# Substitutions in a minibinder against a cohesin domain-containing protein

The target is a cohesin domain-containing protein from Microbacteriaceae.

Target sequence: MYGVPVDIDLSFLLDRRLESVSFGQFQLQLRFDERVRLSIESVYRIDKAGSVLVYDETPAGAADVVALLSMNVTNAYRLSKDAIRIEFGDSRALEAVDDSVQYESFQIWNGDAIIVV

Starting binder: DRFVLRAYRGDEFVAIVILEGREMRRFLVATGEEANKDDYDWILTVSIGPDGNPVAQLDIRPKPPPQ

Predicted structure:
């Protein structure tokens, strides 16, 4: 596991609207398009204007993720070797975190392309 | 019994998801302490519906056998 690639390109997320949120016991998925998705299987964070909440159980943060429905992505980038950050308007953001040394933490789908972290 | 999820952006109401009746019973079977809970996956999806309002769907399916 090499963490988030330094040259990761998340620009395909810009201006996409969050259309669907799915959650189960072990996975959270944000769907921006039939072919553009973020799947999270580990820790994620919700930033609400600087107030950051960390969720290590997928269903625990579901209300905060559902609150992002219909918002457009305003920025998306590699936050660090351990995380990506997706910004929505109104100073809200979601961060997917690579906190596992042995297992995949999240995946990003762009059509047929997949980035596994 | 019912499951209620309320979502807000500050003071702005965004969505409410309510599972009750048959859907709540399906959810309790999938997530509860009942026998065979480990044999099932569950997914709750909240999407923007055709009229722009949130809609929810609960899917429950058997896990594949190990290997």

None of these binders has been made or assayed, so every structure and binding effect is a prediction.

## Design 1: V46K

What does V46K do to the starting binder, our first template?

Prediction: Computed binding goes down sharply. Binder Val46 pairs its backbone with target Val21 and rests against target Val66 and Leu69. Lysine leaves no reliable bound structure, probably because a long, charged side chain suits this hydrophobic site poorly.

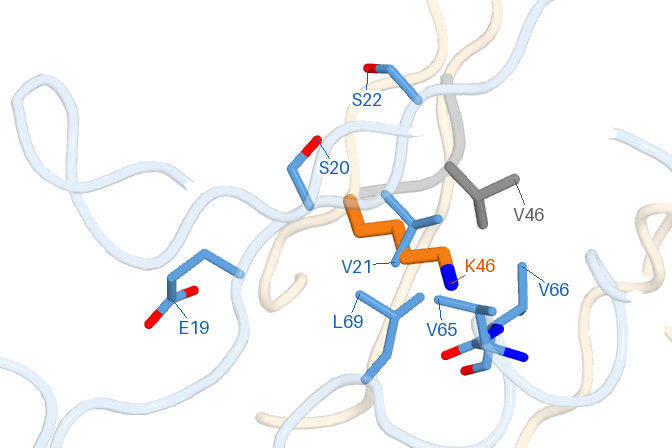
V46K overlaid on the template's pose near target Val21, Val66 and Leu69, with the old side chain gray, the new one orange and target residues blue. Here and below, any dashes link polar atoms that lie close in one sampled model; only those that persist from model to model count as bonds in the text.

## Design 2: L5V, A7L, R9E

How do L5V, A7L and R9E fare together?

Prediction: They are predicted to be neutral. In the template, these first-strand positions cover target Ala62, Ala63, Val66 and Ala67, with Arg9 hydrogen-bonding to the Ala67 backbone. All three lose contact as the binder shifts, but its Phe3 reaches the same helix and may compensate. The template stays.

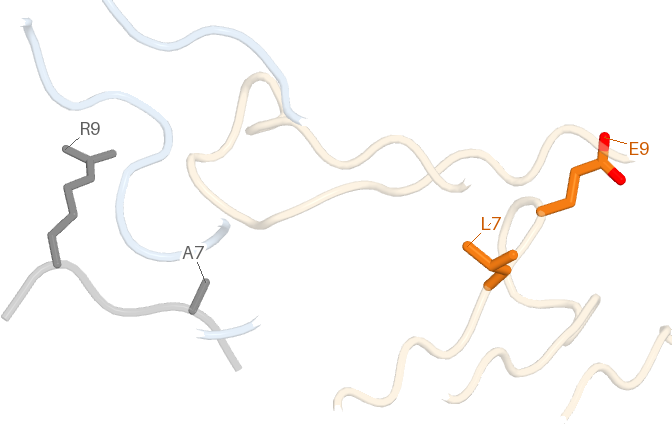
R9E and A7L, with the old binder overlaid on the new pose.

## Design 3: L44Q

What follows from L44Q?

Prediction: Predicted affinity falls. Binder Leu44 meets target Phe23 through both backbone hydrogen bonding and side-chain packing. With glutamine the placement becomes uncertain, suggesting that a polar amide is a poorer partner for the ring.

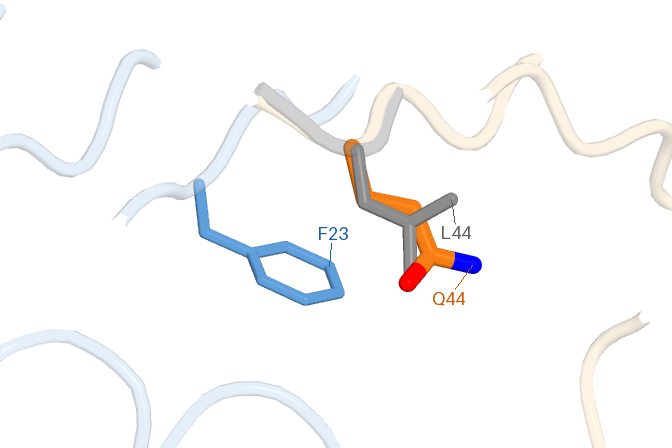
L44Q beside target Phe23.

## Design 4: L5A

Does L5A change binding?

Prediction: Computed binding holds about level, and the template is unchanged. Alanine gives up leucine's contacts with target Phe23, Ala62, Ala63 and Val66. The binder repositions, bringing its Phe3 to Val66 and its Leu19 to Ala62, so other hydrophobic groups apparently can stand in.

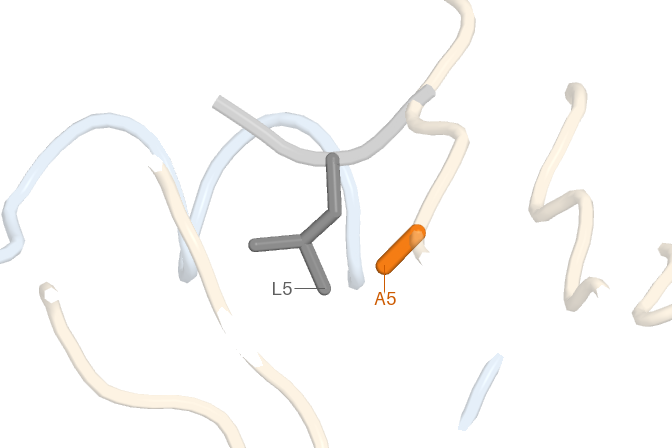
L5A, with the old binder overlaid on the new pose.

## Design 5: A7M, R9W, I48Y

What happens with A7M, R9W and I48Y?

Prediction: The design comes out far behind in the prediction. Binder Ala7 and Arg9 lie against target Ala67, and Ile48 against target Glu19, Leu69 and Ser70. No dependable pose survives. Added bulk may crowd the interface, though no single substitution can be blamed.

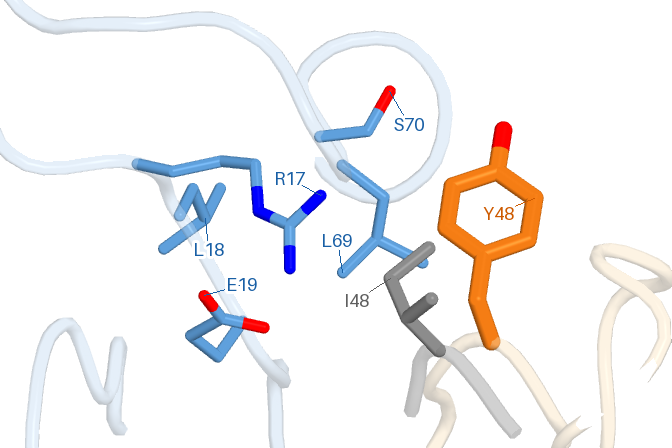
I48Y near target Glu19, Leu69 and Ser70.

## Design 6: W42Y, L44I, V46M

How do W42Y, L44I and V46M compare with the template?

Prediction: Together they are expected to hurt. The original residues line the binder's fifth strand, facing target Phe23, Pro59, Val66 and Leu69. The replacements are still largely hydrophobic, yet the complex is poorly defined, which suggests that shape matters too.

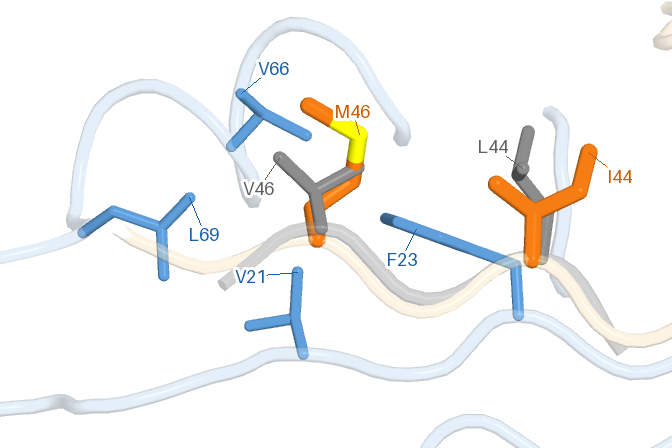
V46M and L44I near target Val21, Phe23, Val66 and Leu69.

## Design 7: R9S, F13L, E23R

What is the effect of R9S, F13L and E23R?

Prediction: The combination is predicted to be beneficial and becomes the template. Binder Ser9 loses arginine's contacts with target Ala67, Met71 and Arg92, while position 13 remains off the interface. Binder Arg23 gains a backbone hydrogen bond to target Ala60.

The pose shifts, withdrawing binder Leu5 from target Phe23, Ala62 and Ala63. Binder Phe3 settles on Ala63, and binder Asp1 forms a salt bridge with target Arg92, despite approaching the like-charged target Asp64. The credit cannot be divided among the substitutions.

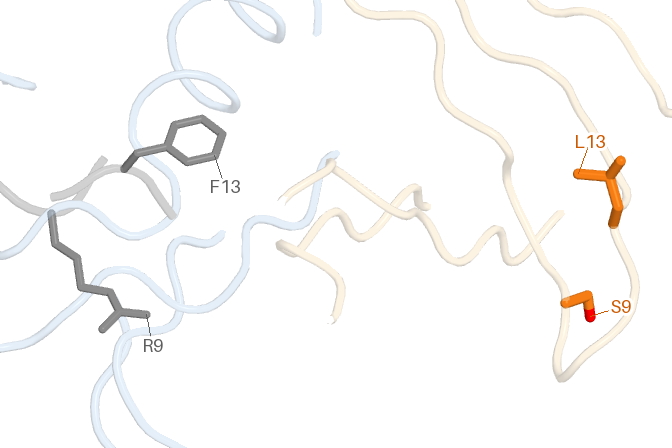
R9S and F13L, with the old binder overlaid on the new pose.

## Design 8: V46I

How does the new template respond to V46I?

Prediction: Predicted affinity falls steeply. Isoleucine adds just one carbon, yet the modelled fit against target Val21, Val66 and Leu69 is no longer credible. Since lysine also does badly here, the site probably has little room for anything larger than valine.

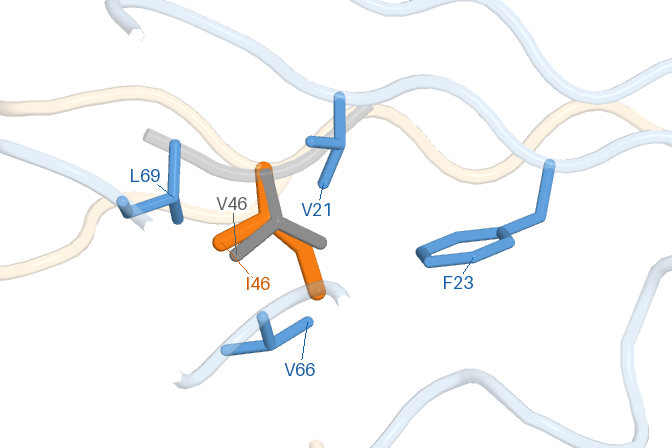
V46I among target Val21, Phe23, Val66 and Leu69.

## Design 9: L44K

What does L44K do?

Prediction: It is predicted to be strongly deleterious, with no convincing pose. In this template, binder Leu44 holds target Phe23 only through the backbone, which lysine could also do. As with glutamine, a polar side chain may be unwelcome beside the paired strands.

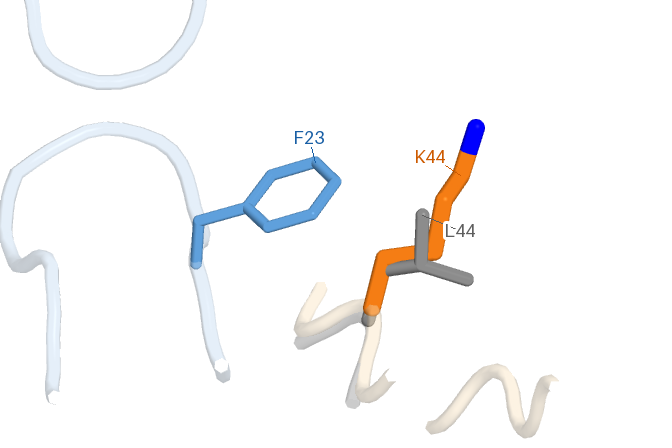
L44K beside target Phe23.

## Design 10: R23N, D41A, L44K

And if L44K is combined with R23N and D41A?

Prediction: Computed binding again drops far below the template's. Binder Arg23 and Leu44 bond to the backbone of target Ala60 and Phe23 respectively, while Asp41 has no lasting contact. The variant cannot be placed reliably. L44K alone could account for this, and its companions offer no rescue.

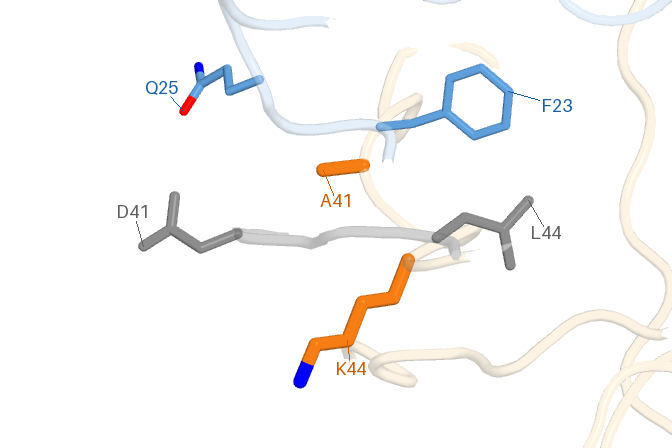
L44K and D41A near target Phe23 and Gln25.

## Design 11: W42K, T45K, I48T

Where do W42K, T45K and I48T leave the binder?

Prediction: It comes out well behind in the prediction, its pose unresolved. Binder Trp42 spans target Phe23, Gly24, Gln25 and Pro59, Thr45 hydrogen-bonds to target Ser22, and Ile48 touches target Leu69. Replacing all three plausibly sacrifices both nonpolar cover and polar pairing.

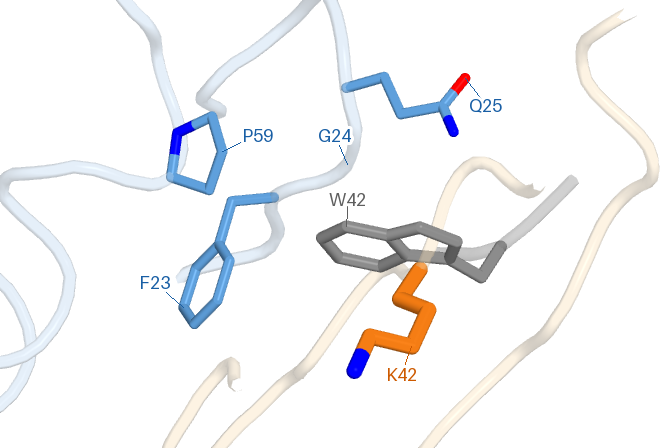
W42K overlaid on the template's pose near target Phe23, Gly24, Gln25 and Pro59.

## Design 12: F3W

What comes of F3W?

Prediction: It is expected to hurt badly. Binder Phe3 lies on target Ala63, Val66 and Ala67. Tryptophan gives no trustworthy complex, perhaps because its double ring is too large for that helical surface.

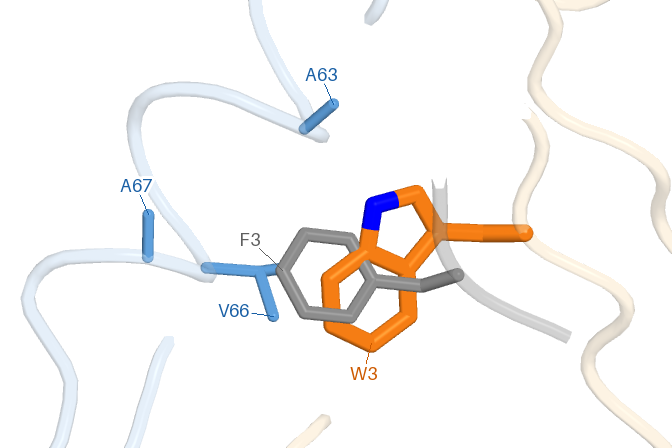
F3W beside target Ala63, Val66 and Ala67.

## Design 13: N36D

Does N36D make a difference?

Prediction: Predicted affinity rises markedly, and this becomes the template. Neither residue at this loop position keeps contact with the target. Elsewhere, binder Arg22 gains a hydrogen bond to the backbone of target Val54. The effect may be indirect, and the contacts do not explain its size.

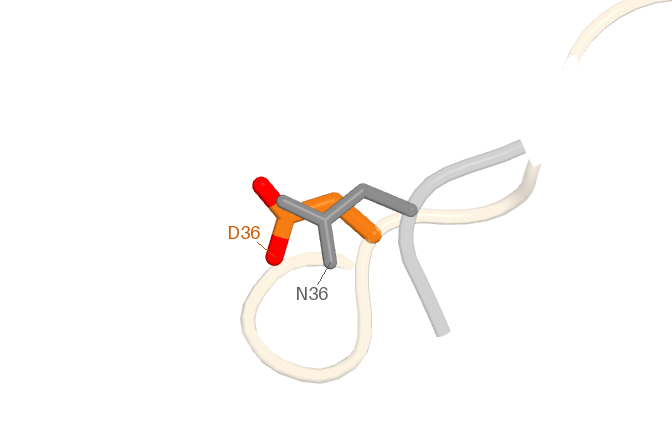
N36D, with no target residue close enough to draw.

## Design 14: R26I

How does R26I fare?

Prediction: It comes out ahead in the prediction and is carried forward. This third-strand position is off the interface before and after, but binder Lys37 now touches target Pro59, and binder Trp42 hydrogen-bonds to target Gln25. Isoleucine favors strands and may steady the fold.

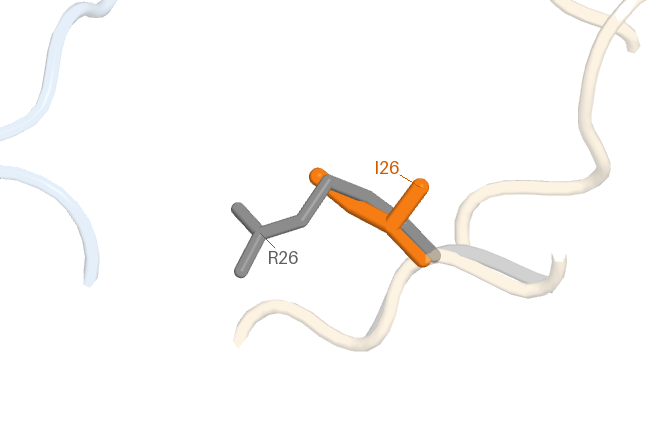
R26I, with no target residue close enough to draw.

## Design 15: D1E, F3Y, G21D

What do D1E, F3Y and G21D do together?

Prediction: Computed binding hardly moves, so the template stands. Binder Glu1 keeps the salt bridge to target Arg92, escapes target Asp64 and touches target Ala63 and Ala67. Binder Tyr3 retains Ala63 and Val66 but loses Ala67, and Asp21 drops glycine's faint contact with target Ala60 and Ala63. Gains and losses may cancel.

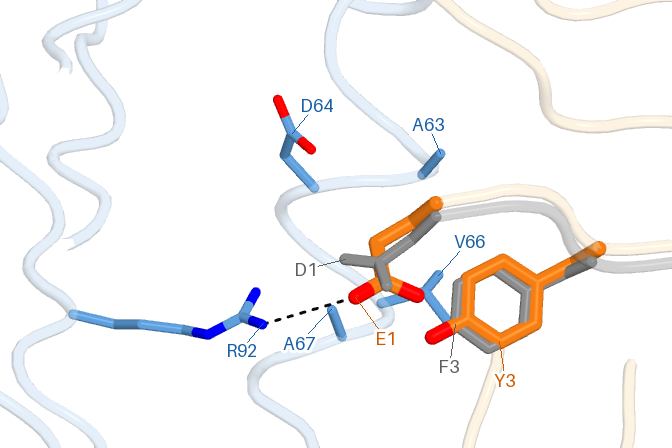
D1E and F3Y near target Ala63, Asp64, Val66, Ala67 and Arg92.

## Design 16: R22A

What is the result of R22A?

Prediction: It is predicted to be neutral and is not kept. Binder Arg22 hydrogen-bonds to target Val54 and leans on target Tyr55, whereas alanine only grazes Tyr55 and Ala60. The arginine's contacts therefore seem dispensable, and are unlikely to explain the benefit of N36D.

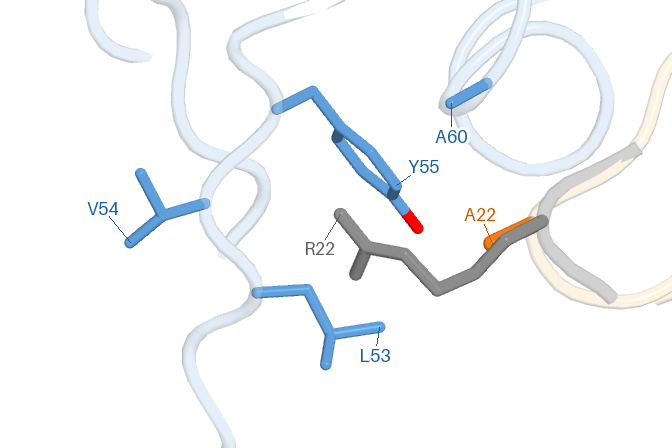
R22A near target Leu53, Val54, Tyr55 and Ala60.

## What the target wants

Design 14 is the best overall, carrying R9S, F13L, E23R, N36D and R26I. Its modelled interface is confident, and its predicted binding far exceeds the starting binder's.

Final binder: DRFVLRAYSGDELVAIVILEGRRMRIFLVATGEEADKDDYDWILTVSIGPDGNPVAQLDIRPKPPPQ

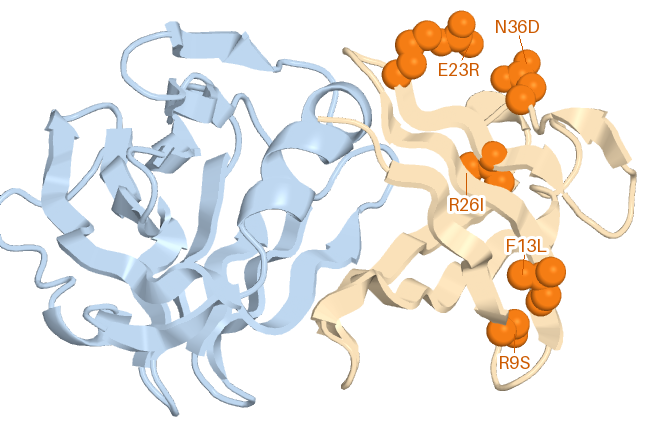
The final complex, with the target pale blue, the binder pale orange and side chains that differ from the start as orange spheres.

The predictions favor a binder strand paired with target Val21 to Phe23. Along it, they prefer valine at binder position 46, against target Val66 and Leu69, and leucine at 44. Binder Trp42 covers target Phe23 and Pro59, Thr45 bonds to target Ser22, and Ile48 meets target Leu69, although these three were changed only in combinations.

On the target helix around Ala63 and Val66, the predictions favor moderately sized hydrophobic groups, here binder Phe3 and Leu19. Tyrosine at 3 appears tolerated in combination, and an acidic first residue can pair with target Arg92. Away from the interface, binder Asp36 and Ile26 are each predicted to help.

The predictions argue against enlarging binder Val46, placing polar or charged side chains at 44, and putting tryptophan at 3.